User: An aspartate sits amid a run of acidic residues on a loop of my target, an FHA domain-containing protein from a Planctomycetota bacterium. How does this 77-residue minibinder meet it?

Target: MSTETWILKDFFVQFGRMPKEEFLEKFDGGFLLVRFRDTPPLVVSLLRDPKFQLLIGSDEDCDLDFIGDPTLDPEHCKLVYHEGFKGWTVEDLDTSFGTHLDGDRLSAARPTLLRNRSVFKPGGGLTELQFYEAESLQARIAQSGVTRSLKRNKAPKDEGE

Starting binder: MKTLYKFKYEEDGFKFIVRVKIQGYDEDSGLDLYKFKVRYTDSLRILLVDVPIEEKDIKKKAKELFEEFYKEFKKSQ

The predicted pose of the binder on its target:
């Protein structure tokens, strides 16, 4: 049982042309799209497993550590999978700057459901994580690859699409 | 949760760290569940694996996971 990371660009190259059914067979969980300062964006896989959790913070003991974000507590928030409703929650660990989910500051120590494409920002906004369901991320990377190919076609289409 | 073990690896001038912390307990196996984090030191690239394993086997498992990570890391270089 493993969580892996990819540079977003490499993820698109590697999986952007994979058939939808094959992609969803390979990735049956969720994803985080991680933006941190000026580093390349990352894709992080999330597991659909009752024991799955990620600790996020500035401490090297975290699962996802963002040492270069001074607005993060050492242990800042955690992401947990819940088999009961087959979804993921994020919980702020009573931190100085808090954790914002879709612009709203979370209550400390209260797990909150991540909806598809929800964005949570631990701390002061230097670190941003966007949750995707696997089907939603697949749709985005497949459409992006097809759209770029069609846009590079120099001949106008007679279909009008 | 605090790191219980830290292993350093170096290959072809690249430096890696495997950190191991206790994650919980695995009822199916009756073993403690350890989380291994393999990281290339110069990026945010990681591999995270939860393993129900005996503490005496942790060092061997850490090396195994580093080798697995390095194999994939090398392909992207």
């Amino acid at each position: 049982m493993s969580t892996e990371t990819w540079i977003l660009k490499d993820f698109f190259v590697q999986f952007g042309r994979m058939p939808k059914e094959e992609f969803l067979e390979k990735f049956d969980g969720g994803f985080l799209l991680v933006r941190f300062r000026d580093t390349p964006p990352l894709v992080v896989s999330l597991l659909r497993d009752p024991k799955f959790q990620l600790l996020i913070g500035s401490d090297e003991d975290c699962d996802l550590d963002f040492i270069g974000d001074p607005t993060l507590d050492p242990e800042h928030c955690k992401l947990v999978y819940h088999e009961g409703f087959k979804g993921w929650t994020v919980e702020d660990l009573d931190t100085s700057f808090g954790t914002h989910l879709d612009g709203d500051r979370l209550s400390a120590a209260r797990p909150t459901l991540l909806r598809n494409r929800s964005v949570f920002k631990p701390g002061g906004g230097l670190t941003e994580l966007q949750f995707y369901e696997a089907e939603s991320l697949q749709a985005r990377i497949a459409q992006s690859g097809v759209t770029r190919s069609l846009k590079r076609n120099k001949a106008p289409k007679d279909e009008g699409e | 949760m605090k790191t219980l073990y830290k292993f350093k690896y170096e290959e072809d001038g690249f430096k890696f760290i495997v950190r191991v912390k206790i994650q919980g307990y695995d009822e199916d196996s009756g073993l403690d569940l350890y989380k291994f984090k393999v990281r290339y030191t110069d990026s945010l690239r990681i591999l995270l694996v939860d393993v129900p394993i005996e503490e005496k086997d942790i060092k061997k498992k850490a090396k195994e996971l580093f080798e697995e990570f390095y194999k994939e890391f090398k392909k992207s270089q």

Expert: That aspartate is target D63, and binder K21, K35, K37 and L48 all touch it. Binder strand 4 also pairs with the target's first strand. All structures and binding outcomes here are computed, not measured.

User: Binder L44 packs against target F36, L42 and F66, while binder E72 has no steady contact. Does binding get worse or better with L44M and E72K?

Expert: Better, the prediction says, so this becomes the parent sequence. M44 keeps target L42 and F66, and K72 forms a salt bridge with target E4. The charge reversal plausibly helps, though neither change appears alone.

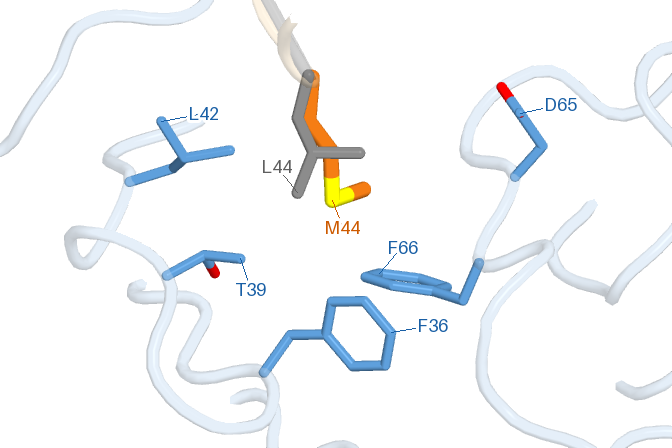
L44M near target F36, L42 and F66, with the old side chain gray, the new one orange and target residues blue. Each close-up shows one of several predicted models, with close polar atoms joined by dashes; the text follows the consensus of the predictions, so the two can differ.

User: What's the likely effect of K35R and L47W? K35 bonds to the backbone of target Q53 and pairs with D63; L47 rests on target E4.

Expert: Likely a gain in binding, and both carry forward. R35 keeps the lysine's contacts. W47 covers target S2 and E4 and hydrogen-bonds to S2, while binder D50 gains a backbone bond with target M1. The larger ring may steady the strand pairing.

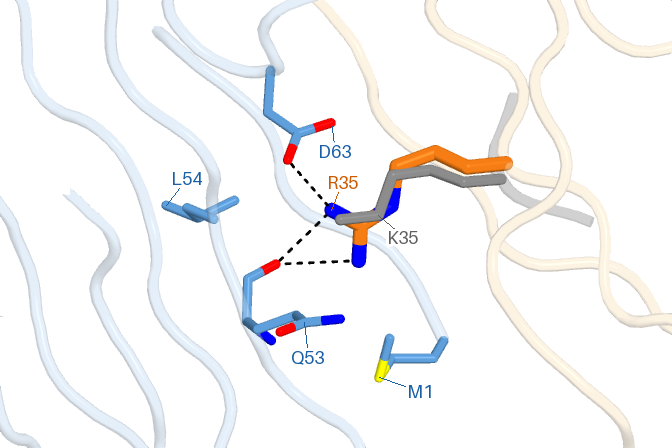
K35R beside target Q53 and D63.

User: K21 bonds to the backbone of target D61 and pairs with D63; L33 grazes target K51. Do K21Q and L33Q improve binding, or are they a liability?

Expert: They're a predicted liability. Q21 keeps the backbone bond but loses the salt bridge, and binder R19 loses target E60. Q33 still only grazes, so the missing charge is the likelier cause.

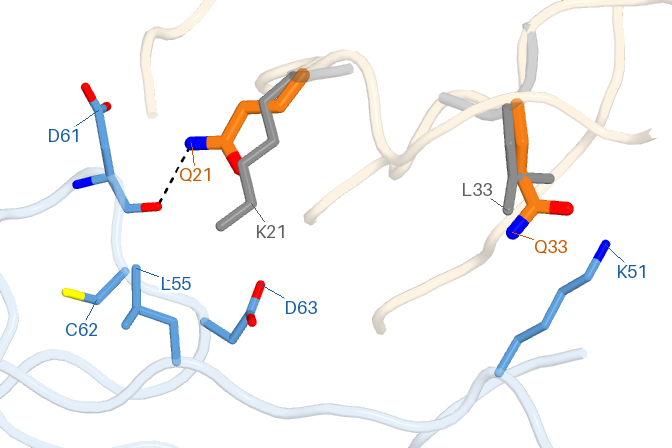
K21Q and L33Q near target K51, D61 and D63.

User: What's expected of Y25D with R35Y, relative to the parent sequence? Y25 brushes target K51, and R35 holds target Q53 and D63.

Expert: Likely much impaired binding. Y35 hydrogen-bonds to target D63, but the salt bridge and the Q53 bond go, while D25 only brushes K51. A neutral ring seems a poor substitute for arginine here.

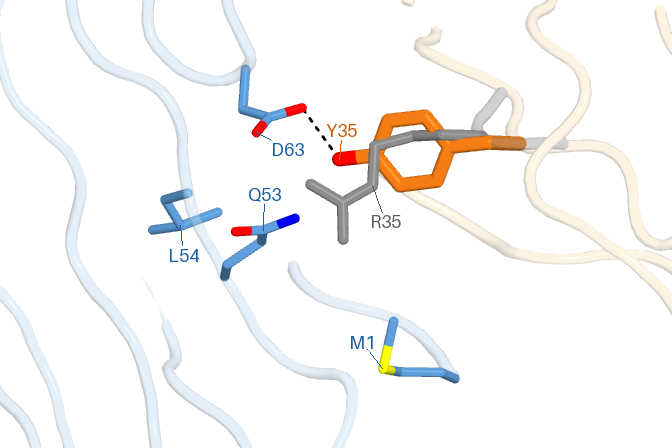
R35Y beside target Q53 and D63.

User: Does it bind better with R19K, L33I, R39A and K72F? R19, R39 and K72 pair with target E60, D65 and E4 respectively; L33 skims K51.

Expert: No, it's predicted to bind worse. K19 keeps its salt bridge and I33 still skims, but A39 and F72 have no steady partner. Losing those two charge pairs probably explains it.

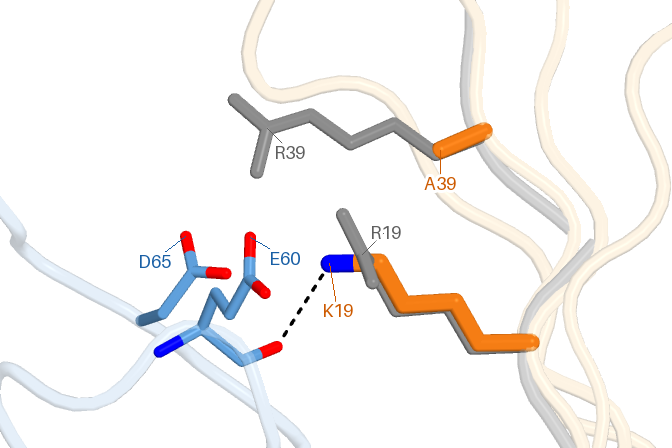
R19K and R39A near target E60 and D65.

User: D42 has no steady contact, and W47 covers target S2 and E4. Worse or better with D42E and W47L?

Expert: Worse, most likely. E42 stays uninvolved, L47 makes only glancing contact, and binder D50 loses its bond to target M1. That fits tryptophan supporting the strand's end.

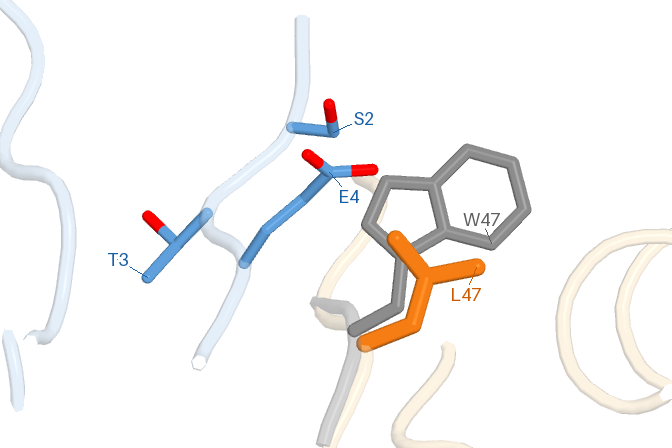
W47L over target S2, T3 and E4.

User: What's the likely effect of M1L with K37Y? Binder M1 lightly touches target L55, D61 and E75. K37 bonds to the backbone of target E60 and C62 and pairs with D65.

Expert: Likely a loss. L1 merely brushes target D61. Y37 packs against target D63 and hydrogen-bonds to D65, which apparently doesn't replace the lysine's charge and backbone bonds.

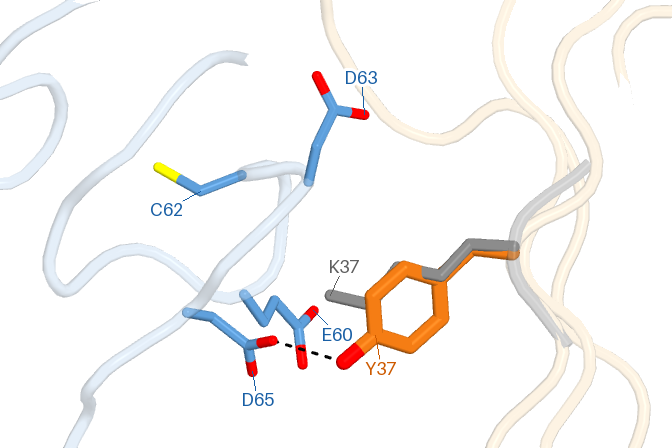
K37Y among target E60, C62, D63 and D65.

User: Are Q23E and K37D a help or a liability? Q23 grazes target Q53, and K37 grips the acidic loop.

Expert: A severe liability in the prediction, with no reliable placement of the binder, so new contacts can't be read. Added negative charge is presumably repelled by the loop.

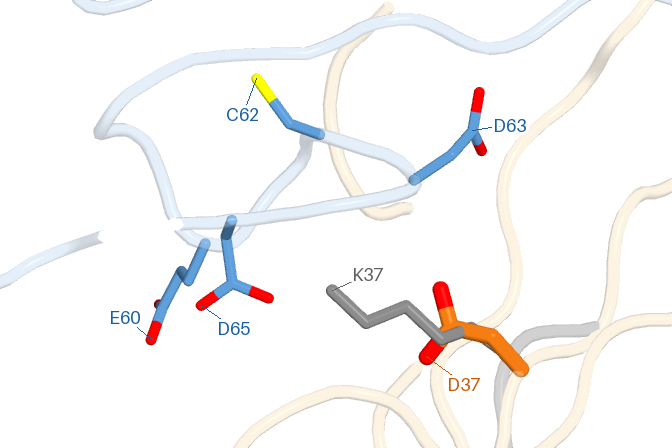
K37D, laid onto the parent sequence's pose, with target E60, C62, D63 and D65.

User: W47 bonds to target S2; L48 pairs backbones with target T3 and packs against T3 and D63. How should W47Y with L48I compare with the parent sequence?

Expert: Binding is likely impaired. I48 keeps the leucine's contacts. Y47 still covers target S2 and E4, but its hydrogen bond is missing, as is binder D50's to target M1. Tryptophan's shape and ring NH may both matter.

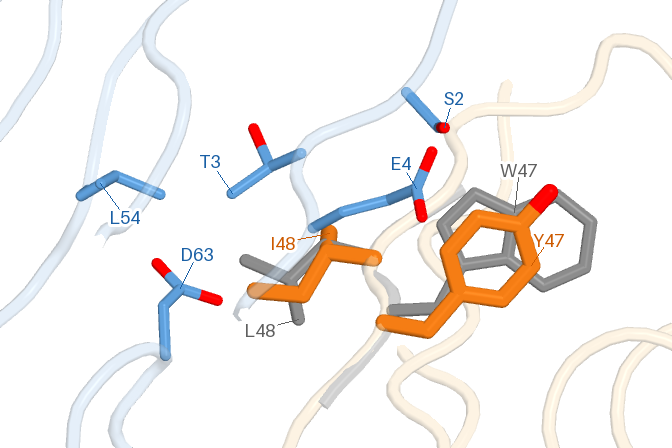
W47Y and L48I near target S2, T3, E4 and D63.

User: R35 and L48 both lean on target D63. Does it bind better with R35Y and L48A?

Expert: No, far worse by prediction. Y35 keeps only a hydrogen bond to target D63, and A48 only its backbone pairing with T3. Losing charge and packing together probably leaves D63 poorly held.

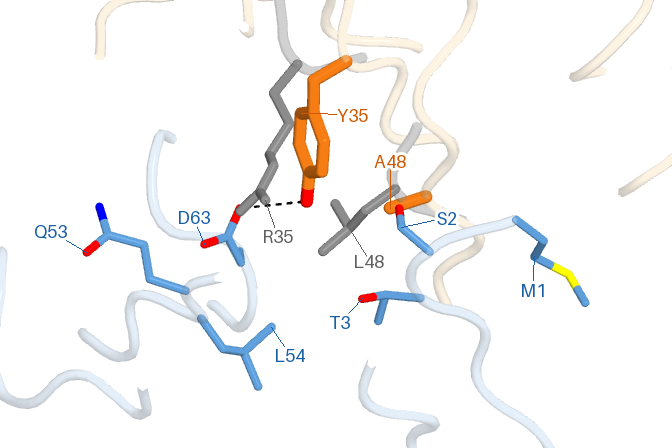
R35Y and L48A around target T3, Q53 and D63.

User: Worse or better with R19H, K21W, D26E and L48K? The first three original residues pair with target E60, D63 and K51 respectively; L48 packs against T3 and D63.

Expert: Much worse, most likely, and the model finds no convincing binding arrangement. Two salt bridges and a nonpolar contact may all be disrupted, but no single change can be blamed.

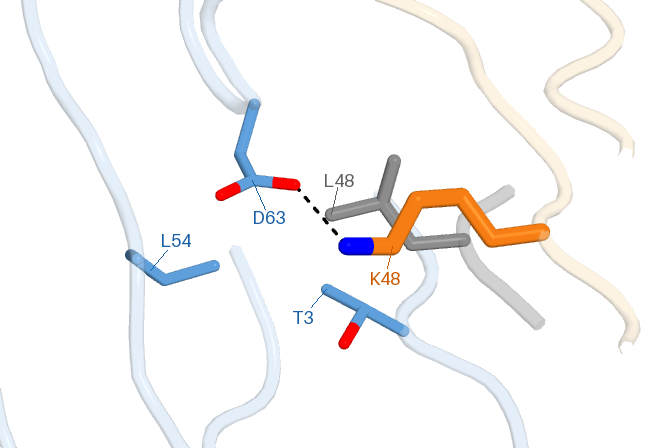
L48K near target T3, L54 and D63.

User: What's the likely effect of R19K with V49A? R19 pairs with target E60, and V49 rests on target S2.

Expert: Likely no real change, and the parent sequence stays. K19 pairs with target E60 and D61, while A49 hardly reaches S2. Either positive residue seems to serve at 19, unless the two changes offset each other.

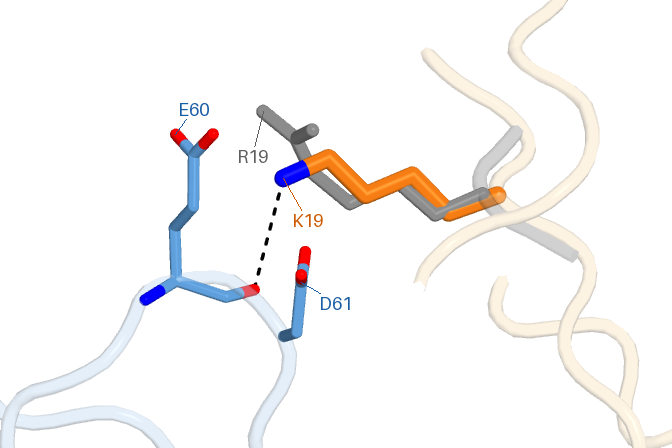
R19K beside target E60 and D61.

User: Do K2M, L33F, K37T and I46A help or hurt? K2 and L33 brush target D61 and K51, K37 holds the acidic loop, and I46 lies against target T5.

Expert: They're predicted to hurt badly. M2 still only brushes, and F33 gains packing on target K51. But T37 has no steady contact, and A46 keeps backbone pairing without packing. Shortening those two side chains is the probable cost.

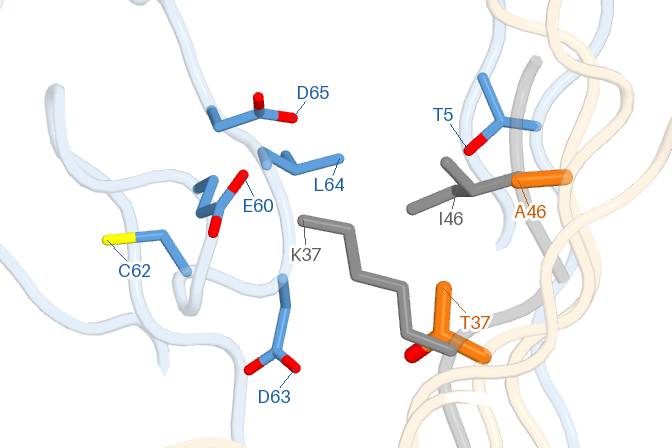
K37T and I46A near target T5, E60, C62 and D65.

User: R35 pairs with target D63, and K37 with D65. What's expected of R35Q with K37A?

Expert: Likely far weaker binding than the parent sequence. Q35 scarcely reaches target D63, A37 holds nothing steadily, and binder R19 loses E60. The loop appears to need these long, positive side chains.

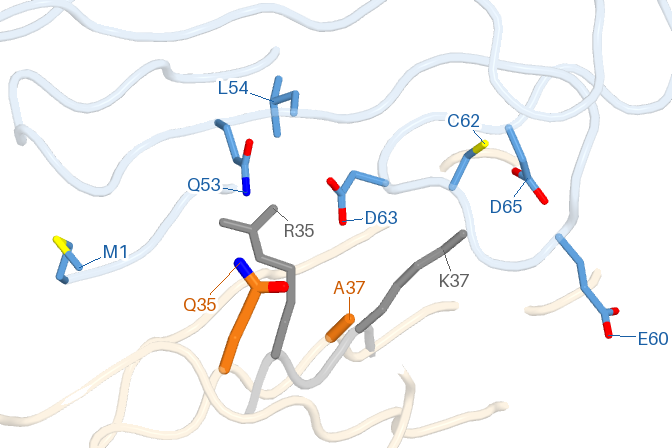
R35Q and K37A facing target Q53, E60, D63 and D65.

User: L31, T41 and S76 have no steady contacts, and L33 skims target K51. Does it bind better with L31K, L33N, T41E and S76E?

Expert: Yes, it's predicted to, making this the parent sequence. Of the four, only E76 engages, hydrogen-bonding to target Q14 despite nearby like charges at E4 and D10. Binder R45 also gains a salt bridge with target E4. These contacts don't clearly explain the gain.

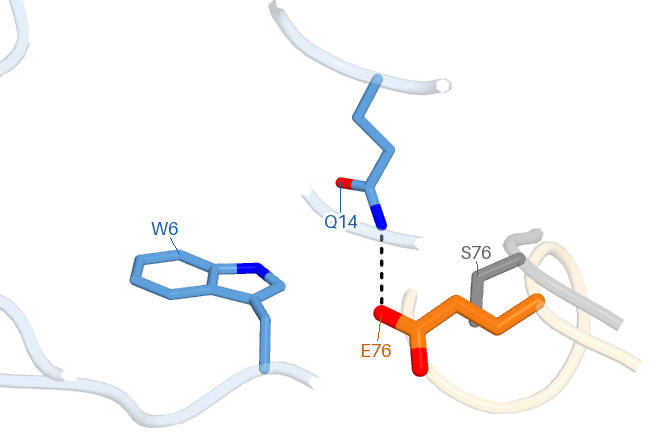
S76E near target W6 and Q14.

User: Worse or better with R39L, W47R, D50R and K72G? R39 and K72 pair with target D65 and E4, W47 bonds to S2, and D50 to M1.

Expert: Far worse, most likely. R47 pairs with target E4, but L39 and G72 lose their partners, R50 leaves target M1, and binder R35 loses Q53. One new salt bridge seemingly can't cover those losses.

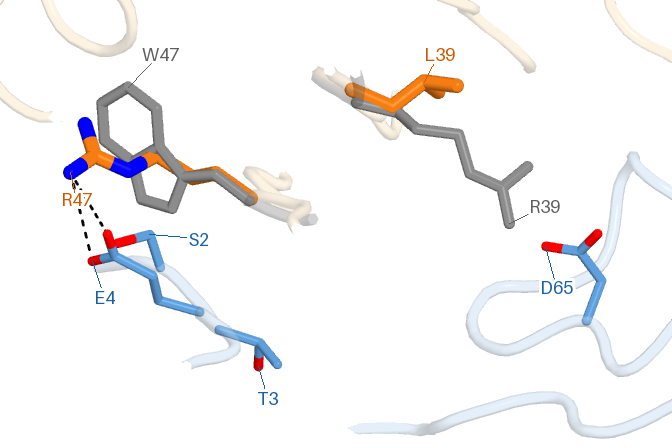
R39L and W47R near target S2, E4 and D65.

User: Which design comes out best, and what does this target want?

Expert: The best carries L31K, L33N, K35R, T41E, L44M, L47W, E72K and S76E. It is predicted to bind far better than the start, with a confidently modelled interface.

Final binder: MKTLYKFKYEEDGFKFIVRVKIQGYDEDSGKDNYRFKVRYEDSMRIWLVDVPIEEKDIKKKAKELFEEFYKKFKKEQ

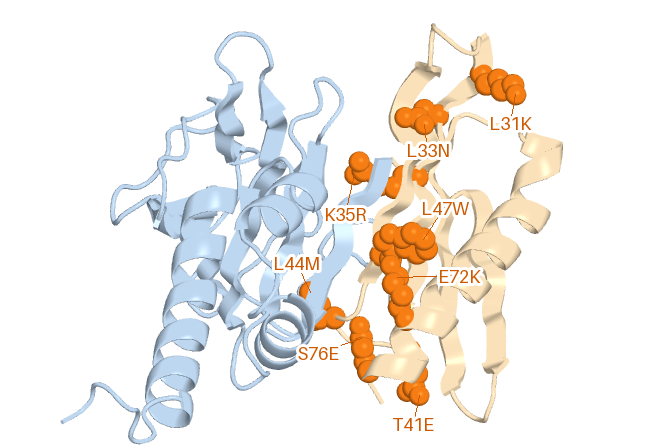
The final complex, target pale blue and binder pale orange, with side chains that differ from the start as orange spheres.

The predictions favor positive side chains facing the target's E60 to D65 loop: arginine or lysine at binder 19 and 35, lysine at 21 and 37, and arginine at 39. They also favor backbone pairing of binder I46, L48 and D50 with target T5, T3 and M1, supported by tryptophan at 47 and leucine at 48. Binder M44 covers target L42 and F66, while R45 and K72 meet target E4.

Since changes come in groups, individual credit is inferred. Still, the predictions argue against neutral or acidic replacements facing the loop, especially at 35 and 37, against shrinking 46 or 48, and against giving up W47.